# Binder Mutations on a Recombinase Catalytic Domain

The target is a resolvase/invertase-type recombinase catalytic domain-containing protein from Clostridium.

Target sequence: MININGKISIYIRKENKLENLKTGYGRLQWLKYELEDNKETVNIFVDEYKKCSKMIELIKEIKEGSIDNLLIWSIDDIDKDYVAELANVITKYEIPIISFCESSSWINHVINESIKVA

Starting binder sequence: FVESFRRIFAVPLARVGTSEELAELVRVSESFLEAAAKQEGYVSAEERQYIAQLREQVRQFKEQLAQ

Folding the sequences together gives this model.
């Protein structure tokens, strides 16, 4: 169980132009399984391969107070040009970040290192 | 992360109905394992055992796909 309270937002970026995230074993389906015990509305941000438009929208919504929790597949989905900005806003607004592929220790390590670079 | 292993391990081979579904499961499992390899030093001994188990399971899936 990933979360206790609040709205959960998913961010995922396609790993190639042909990826289908919504198939029975697609990466997005696995993230939805993580949410099956949650009662809150889920917002899903999907970027196309090598695009960042939904990451920009996600950061804006964090600043607006519309998001309580962030679930990702992997830190590798986050474009390196945006890692520091995302790390800063989730830290400032106290948004927990949970990764399917990274341990809690590792994801927090990466976030903390990204803040120092900023 | 630990829950991710439990969900992946919960997929019974008998329920993977097509080679396309098995190939997709392999791709997802490899994506997960690739991320796990980057986390050296930040995973527990229990998690390292789960990683090794998943690597073996992926190897077996790939043998099935090659048949």
């Amino acid at each position: 169980m990933i979360n206790i309270n609040g709205k959960i937002s998913i961010y995922i970026r396609k790993e190639n132009k042909l990826e289908n995230l919504k198939t029975g074993y697609g990466r997005l389906q696995w993230l939805k399984y993580e949410l099956e015990d949650n009662k809150e509305t889920v917002n899903i941000f999907v970027d196309e391969y090598k695009k960042c438009s939904k990451m920009i929208e996600l950061i804006k919504e964090i600043k607006e107070g519309s998001i309580d929790n962030l679930l990702i597949w992997s830190i590798d989905d986050i474009d390196k040009d945006y890692v520091a900005e995302l790390a800063n806003v989730i830290t400032k607004y106290e948004i927990p970040i949970i990764s399917f592929c990274e341990s809690s220790s590792w994801i927090n390590h990466v976030i903390n290192e990204s803040i120092k670079v900023a | 992360f630990v829950e991710s292993f439990r969900r992946i391990f919960a997929v019974p081979l008998a329920r993977v109905g097509t080679s396309e579904e098995l190939a997709e499961l392999v791709r997802v499992s490899e994506s997960f394992l690739e991320a796990a390899a980057k986390q050296e030093g930040y995973v527990s001994a229990e998690e390292r055992q789960y990683i090794a188990q998943l690597r073996e399971q992926v190897r077996q899936f790939k043998e099935q796909l090659a048949q």

Every structure and outcome here is a computed prediction, and none has been tested in the laboratory.

## Trial 1: p.Pro12Val

The starting design is the first baseline. Its Pro12 lies in binder helix 1 and makes no steady contact with the target. What happens when a small, branched hydrophobic residue takes its place?

Prediction: The mutation is computed to be favorable, and p.Pro12Val enters the baseline. Val12 now touches target Tyr25 and Trp30, where Pro12 touches nothing steadily. Nearby, binder Phe5 gains contact with target Trp30 and Phe100, though binder Arg7 loses its contact with Trp30. A likely reason is that proline fits poorly within a helix, while valine fits there and offers a nonpolar surface to the aromatic residues.

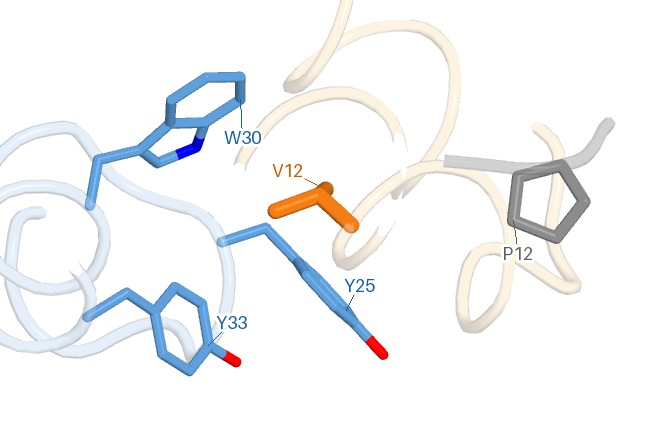
Close-up of p.Pro12Val, with the old binder laid onto the new pose: old side chain gray, new one orange, and target Tyr25, Trp30 and Tyr33 blue. The close-ups each come from a single predicted structure, whose polar contacts are dashed; the text goes by what most predictions agree on, which may be fewer bonds.

## Trial 2: p.Phe1Asn

Binder Phe1 sits in the loop before helix 1, against target Cys101, Glu102 and Ser103. Does a polar side chain serve better or worse at this end of the chain?

Prediction: The mutation scores far above the baseline and is carried forward. The aromatic contacts disappear, and the backbone of Asn1 instead hydrogen-bonds with the backbone of target Phe100 and Cys101. Binder Ser4 and Ala35 also gain contacts, with target Phe100 and Cys101 respectively. Perhaps a polar residue simply suits this loop, beside Glu102 and Ser103, better than a large hydrophobic ring does.

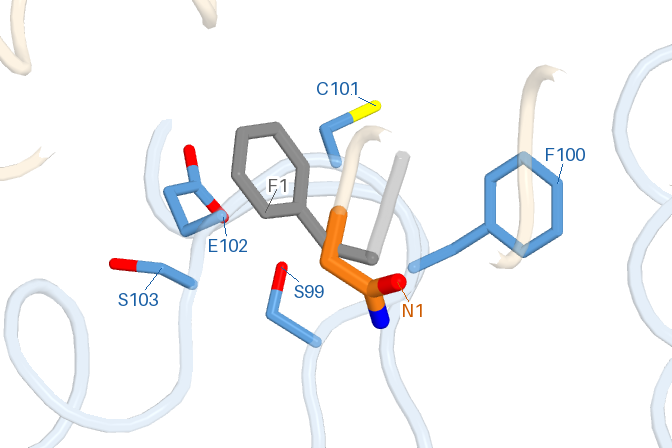
Close-up of p.Phe1Asn, with target Ser99, Phe100, Cys101, Glu102 and Ser103.

## Trial 3: p.Phe32Met

Phe32, in binder helix 2, lies against target Cys101. Can methionine, which is also hydrophobic but flexible and not aromatic, stand in for it?

Prediction: No; the mutation is predicted to be very harmful, and the baseline stays as it is. Met32 still touches target Cys101, so the direct contact hardly changes. Elsewhere, binder Asn1 loses its backbone bond with Cys101, and binder Gln39 loses its hydrogen bond to target Ser103. The loss of the aromatic ring may matter, but the contacts alone do not explain so large a drop.

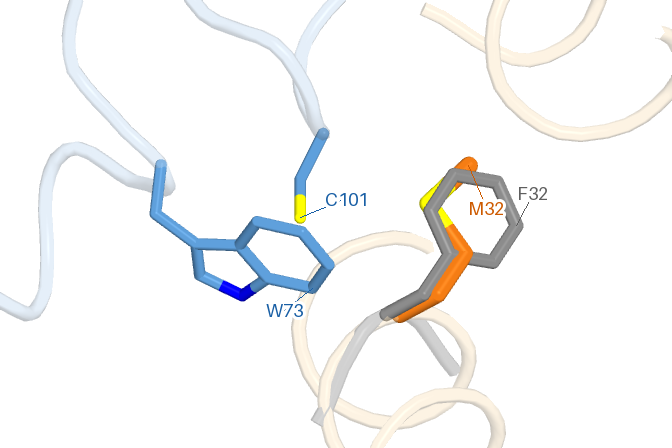
Close-up of p.Phe32Met, with target Trp73 and Cys101.

## Trial 4: p.Val28Lys

Val28, in the middle of binder helix 2, touches target Gly26, Arg27, Trp30 and Trp73. What does a long, positively charged side chain do here?

Prediction: It scores far below the baseline, which is kept. Lys28 holds all four contacts and even adds a hydrogen bond to the backbone of target Tyr25. However, binder Ser31 loses its hydrogen bond to target Glu15 and its contact with Trp73. The inference is that a charge is costly among the two tryptophans and close to the positive Arg27.

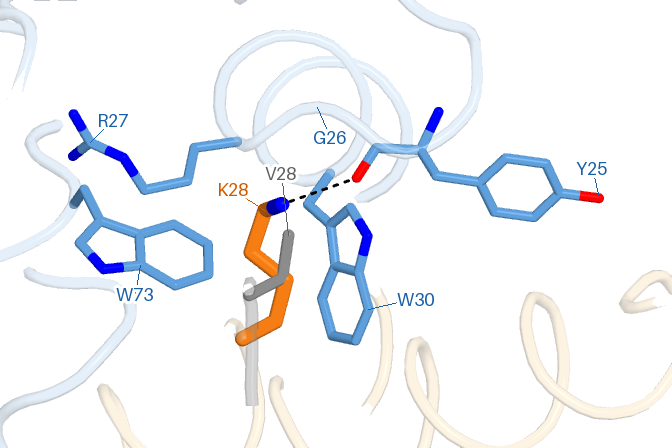
Close-up of p.Val28Lys, with target Tyr25, Gly26, Arg27, Trp30 and Trp73.

## Trial 5: p.Ile8Phe

Ile8, in binder helix 1, rests against target Trp30, Tyr33 and Phe100. Would an aromatic ring improve on it among so many aromatic neighbors?

Prediction: The mutation is computed to be unfavorable, so Ile8 remains. Phe8 keeps the three contacts and reaches target Glu34 as well, but binder Asn1 loses its backbone bond with target Cys101, and the backbone of binder Arg15 loses its bond to target Tyr25. The larger ring may be too bulky for this spot, disturbing its surroundings more than the extra contact repays.

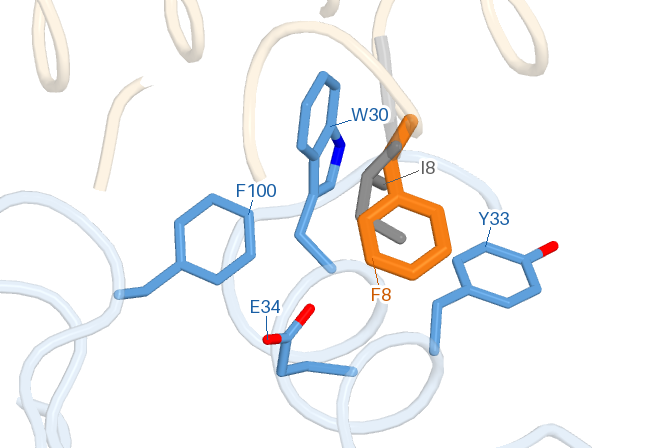
Close-up of p.Ile8Phe, with target Trp30, Tyr33, Glu34 and Phe100.

## Trial 6: p.Gln39Ile

Gln39, in the loop after binder helix 2, hydrogen-bonds to the backbone of target Cys101 and Ser103 and to the Ser103 side chain. It also touches target Glu102 and Trp106. How much depends on its polar group?

Prediction: A great deal, it seems, for the mutation scores far below the baseline, which does not change. Ile39 still touches Glu102 and Trp106 but forms none of the hydrogen bonds, as its side chain is purely hydrocarbon. Binder Tyr42 also loses its contacts with target Ser105 and His109. The missing polar group is the likely cause.

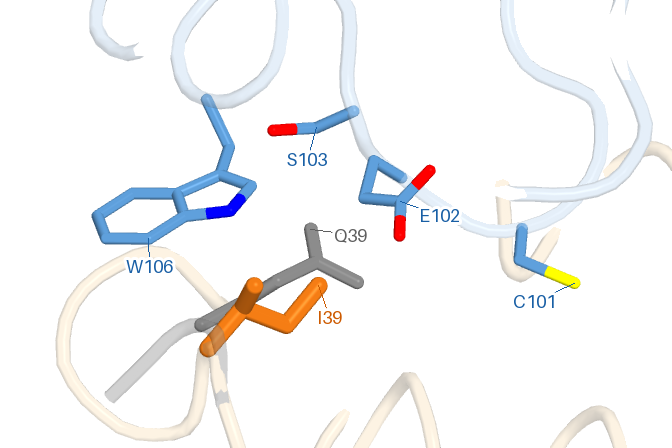
Close-up of p.Gln39Ile, with target Cys101, Glu102, Ser103 and Trp106.

## Trial 7: p.Val12Trp

Position 12 returns, now with Val12 touching target Tyr25, Trp30 and Tyr33. If valine can sit here, can the much larger tryptophan?

Prediction: The mutation is predicted to be harmful, and Val12 stays in the baseline. Trp12 touches the same three residues, so its added size wins no new partner. Binder Asn1 loses its backbone bond with target Cys101, and binder Arg15 its hydrogen bond to Tyr33, although binder Glu24 gains one to the backbone of Tyr25. Excess bulk is a reasonable explanation.

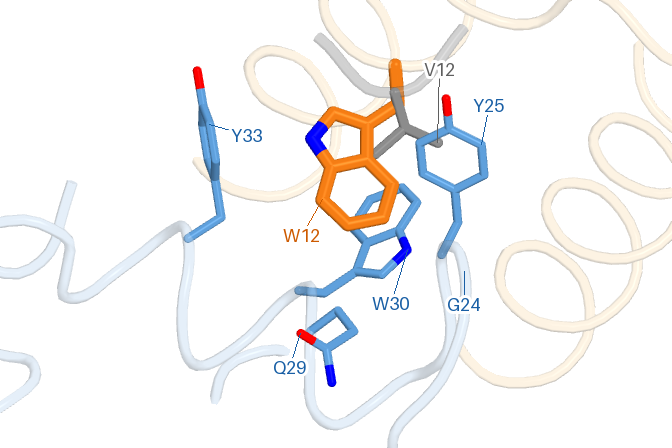
Close-up of p.Val12Trp, with target Gly24, Tyr25, Gln29, Trp30 and Tyr33.

## Trial 8: p.Gln39Arg

Gln39 is tested again, this time with a side chain that is polar but longer and positively charged. Target Asp76 and Glu102, both negative, are nearby. Is charge a fair exchange for the hydrogen bonds?

Prediction: Not by this computation: the mutation scores below the baseline, which is retained. Arg39 forms salt bridges with both acids and still touches Trp106, but the hydrogen bonds to Cys101 and Ser103 are gone. Binder Tyr42 also loses its hydrogen bond to target His109. As with isoleucine, the loss of glutamine's bonds probably counts, and new charge pairs do not make up for it.

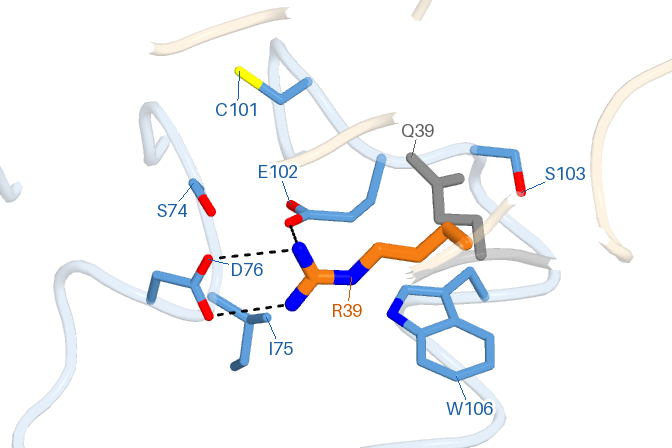
Close-up of p.Gln39Arg, with target Ser74, Ile75, Asp76, Cys101, Glu102, Ser103 and Trp106.

## Trial 9: p.Glu24Asp

Glu24, in binder helix 2, touches target Tyr25 and Gly26. Aspartate carries the same charge on a side chain one carbon shorter. Does the length matter?

Prediction: It appears to, since the mutation is computed to be unfavorable and Glu24 is kept. Asp24 only grazes target Thr23 and Tyr25, and contact with Gly26 is lost. With the charge unchanged, shorter reach is the natural inference.

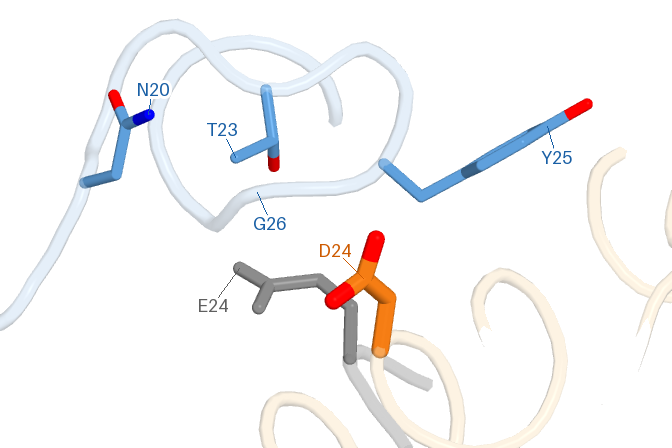
Close-up of p.Glu24Asp, with target Asn20, Thr23, Tyr25 and Gly26.

## Trial 10: p.Ala35Ile

Ala35, in binder helix 2, makes a small contact with target Cys101. Is there room, and reward, for a larger hydrophobic side chain?

Prediction: The mutation is predicted to be harmless, scoring about level with the baseline, which stays. Ile35 extends the contact to target Ser74 and Glu102. Against that, binder Ser31 loses its contact with target Trp73, and binder Gln39 its hydrogen bond to Ser103. These gains and losses may roughly cancel.

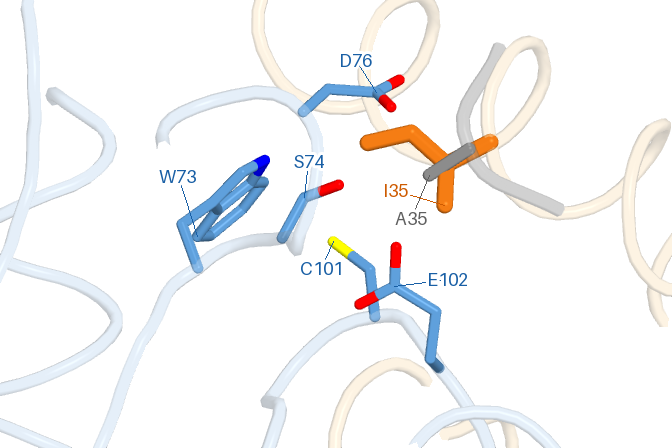
Close-up of p.Ala35Ile, with target Trp73, Ser74, Asp76, Cys101 and Glu102.

## Trial 11: p.Lys38His

Lys38, near the end of binder helix 2, forms a salt bridge with target Asp76. What if histidine, shorter and less strongly basic, replaces it?

Prediction: This too is predicted to be harmless, with no clear change, and Lys38 remains in the baseline. The salt bridge disappears, leaving His38 with only slight contact with target Asp76 and Trp106. The salt bridge itself therefore seems to add little to the predicted result.

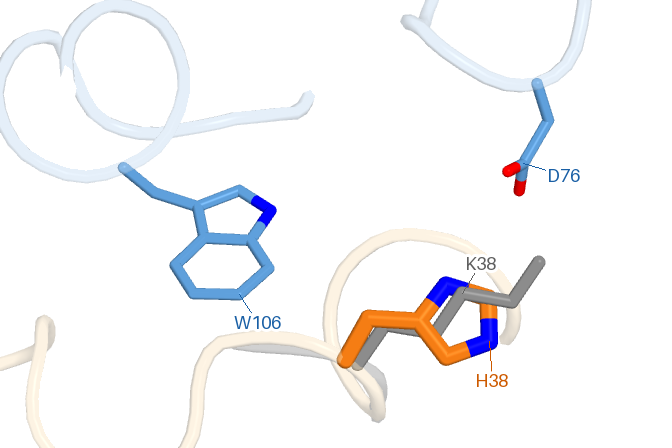
Close-up of p.Lys38His, with target Asp76 and Trp106.

## Trial 12: p.Leu25His

Leu25, in binder helix 2, rests against target Trp30. How does a polar aromatic ring compare with a hydrophobic chain at this position?

Prediction: The mutation scores above the baseline and is carried forward. His25 touches Trp30 just as Leu25 does. Other contacts are lost, not gained: binder Val12 with target Tyr25, and binder Gln39's hydrogen bond to Ser103. A ring may suit the face of a tryptophan, but the listed contacts do not account for the improvement.

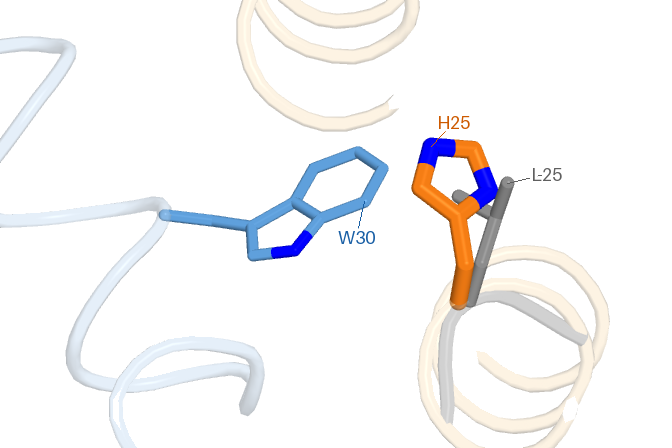
Close-up of p.Leu25His, with target Trp30.

## Trial 13: p.Ala35Lys

Position 35 is tried again, now with a long, positive side chain that could reach target Asp76. Does a new charge pair help?

Prediction: The mutation is computed to be unfavorable, and Ala35 stays. Lys35 does form the salt bridge with Asp76, and it touches target Ser74 and Cys101. Yet binder Asn1 loses its backbone bond with Cys101, and binder Phe5 its contact with target Phe100. Placing a charge where alanine makes a small nonpolar contact may cost more than the salt bridge returns.

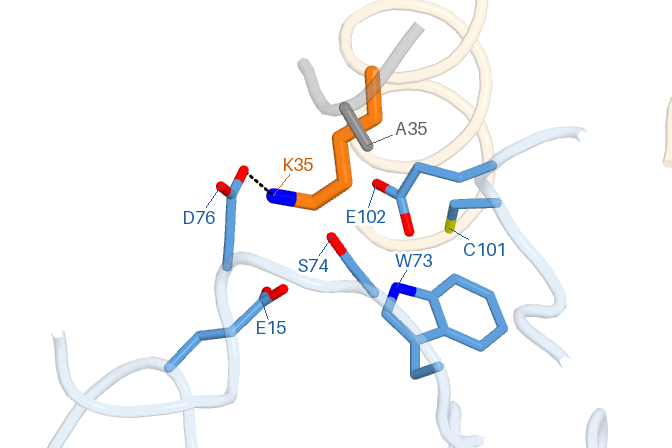
Close-up of p.Ala35Lys, with target Glu15, Trp73, Ser74, Asp76, Cys101 and Glu102.

## Trial 14: p.Phe9Ile

Phe9, in binder helix 1, lies against target Trp30. Is any hydrophobic side chain enough there, or does the ring count?

Prediction: The mutation scores far below the baseline, which is unchanged. Ile9 still touches Trp30, but binder Val16 loses its contact with target Tyr25, and binder Glu24 loses its hydrogen bond to Thr23. The likeliest reading is that the aromatic ring is worth more beside Trp30 than a branched aliphatic chain.

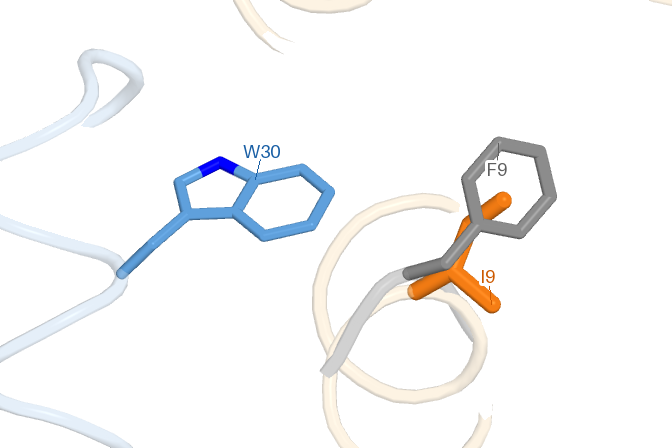
Close-up of p.Phe9Ile, with target Trp30.

## Trial 15: p.Ala35Asn

A third replacement for Ala35 is small, polar and uncharged. Can it use the polar target residues near Cys101?

Prediction: It finds one, but the mutation is still predicted to be very harmful, and the baseline holds. Asn35 hydrogen-bonds to target Ser74 and keeps its contact with Cys101. Meanwhile, the backbone of binder Tyr42 loses its bond to target Ser103. A polar group may be poorly suited to this site, though the contacts do not fully explain the size of the drop.

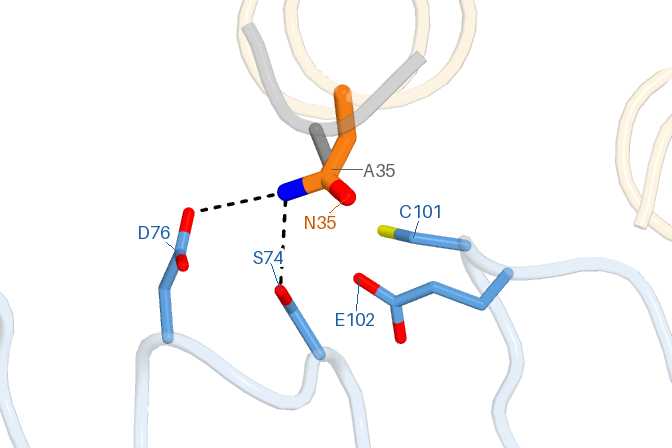
Close-up of p.Ala35Asn, with target Ser74, Asp76, Cys101 and Glu102.

## Trial 16: p.Lys38Met

Lys38 again pairs with target Asp76 in the baseline. What does a long but uncharged, hydrophobic side chain do in its place?

Prediction: It scores far below the baseline, so Lys38 is kept. Met38 loses Asp76 altogether and has only a slight contact with target Trp106. Binder Asn1 also loses its backbone bond with Cys101. Since histidine is harmless here, the problem is probably less the lost salt bridge than a hydrophobic chain beside an acidic residue.

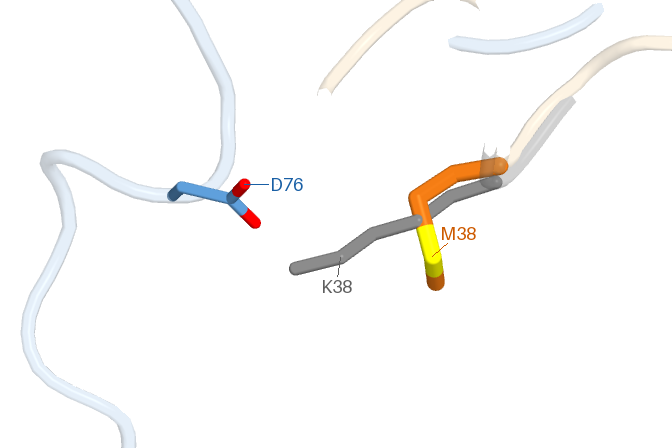
Close-up of p.Lys38Met, with target Asp76.

## Trial 17: p.Phe9Tyr

Tyrosine keeps the ring of Phe9 and adds a hydroxyl group. Does target Trp30 accept it?

Prediction: The mutation is predicted to be harmless, about equal to the baseline, and Phe9 stays. Tyr9 touches Trp30 as Phe9 does, and no other contact changes. This fits the idea that the ring is what matters here, with the hydroxyl adding nothing evident.

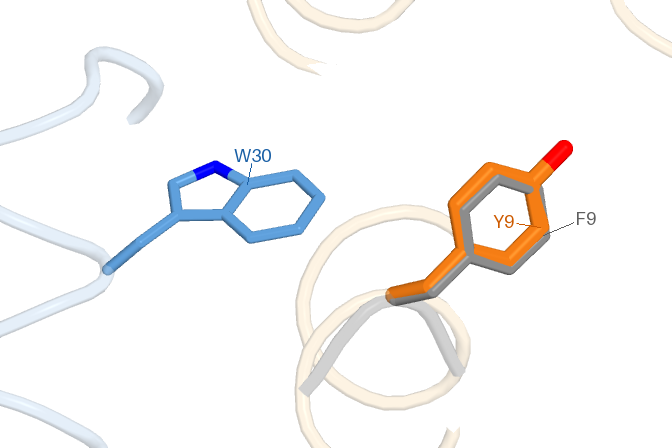
Close-up of p.Phe9Tyr, with target Trp30.

## The final design: p.Phe1Asn/p.Pro12Val/p.Leu25His

The best design carries these three mutations and is predicted to score far above the start.

Final binder sequence: NVESFRRIFAVVLARVGTSEELAEHVRVSESFLEAAAKQEGYVSAEERQYIAQLREQVRQFKEQLAQ

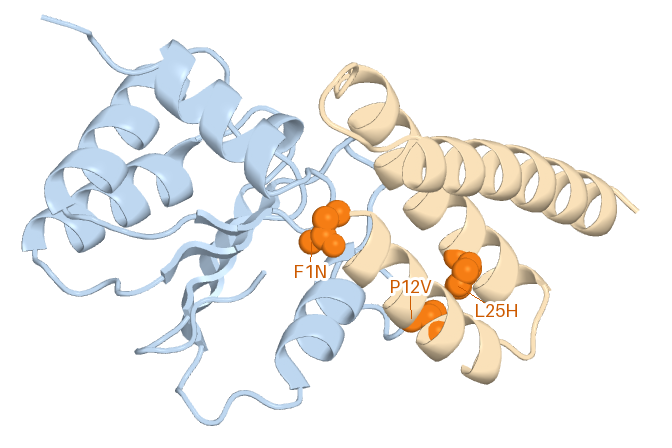
The whole final complex, with the target pale blue, the binder pale orange, and the side chains that differ from the start shown as orange spheres.

## What this target wants from a binder

The predictions favor a nonpolar and aromatic surface against target Trp30 and its neighbors. Binder position 9 needs an aromatic ring, either phenylalanine or tyrosine. Positions 8, 12 and 28 favor medium-sized branched residues: larger rings score lower at 8 and 12, as does a charge at 28. Position 25 favors histidine over leucine, for reasons the contacts leave open.

Around target Cys101, position 32 favors phenylalanine, and position 35 favors alanine or isoleucine over polar or charged residues. Position 39 calls for glutamine, whose hydrogen bonds to Cys101 and Ser103 are not replaced by hydrophobic contact or by salt bridges. Asparagine is favored over phenylalanine at position 1.

At the edges, position 24 favors the reach of glutamate over aspartate, and position 38 accepts lysine or histidine but not methionine. Binder Arg7, paired with target Glu34, and binder Tyr42, beside Ser103 and His109, also appear to contribute, though neither is mutated here.

What to avoid, then, is extra bulk near Trp30, polar or charged groups at nonpolar contacts, and the exchange of well-placed hydrogen bonds for new charge pairs. A new contact is not proof of a better design: several mutations gain one and still score lower.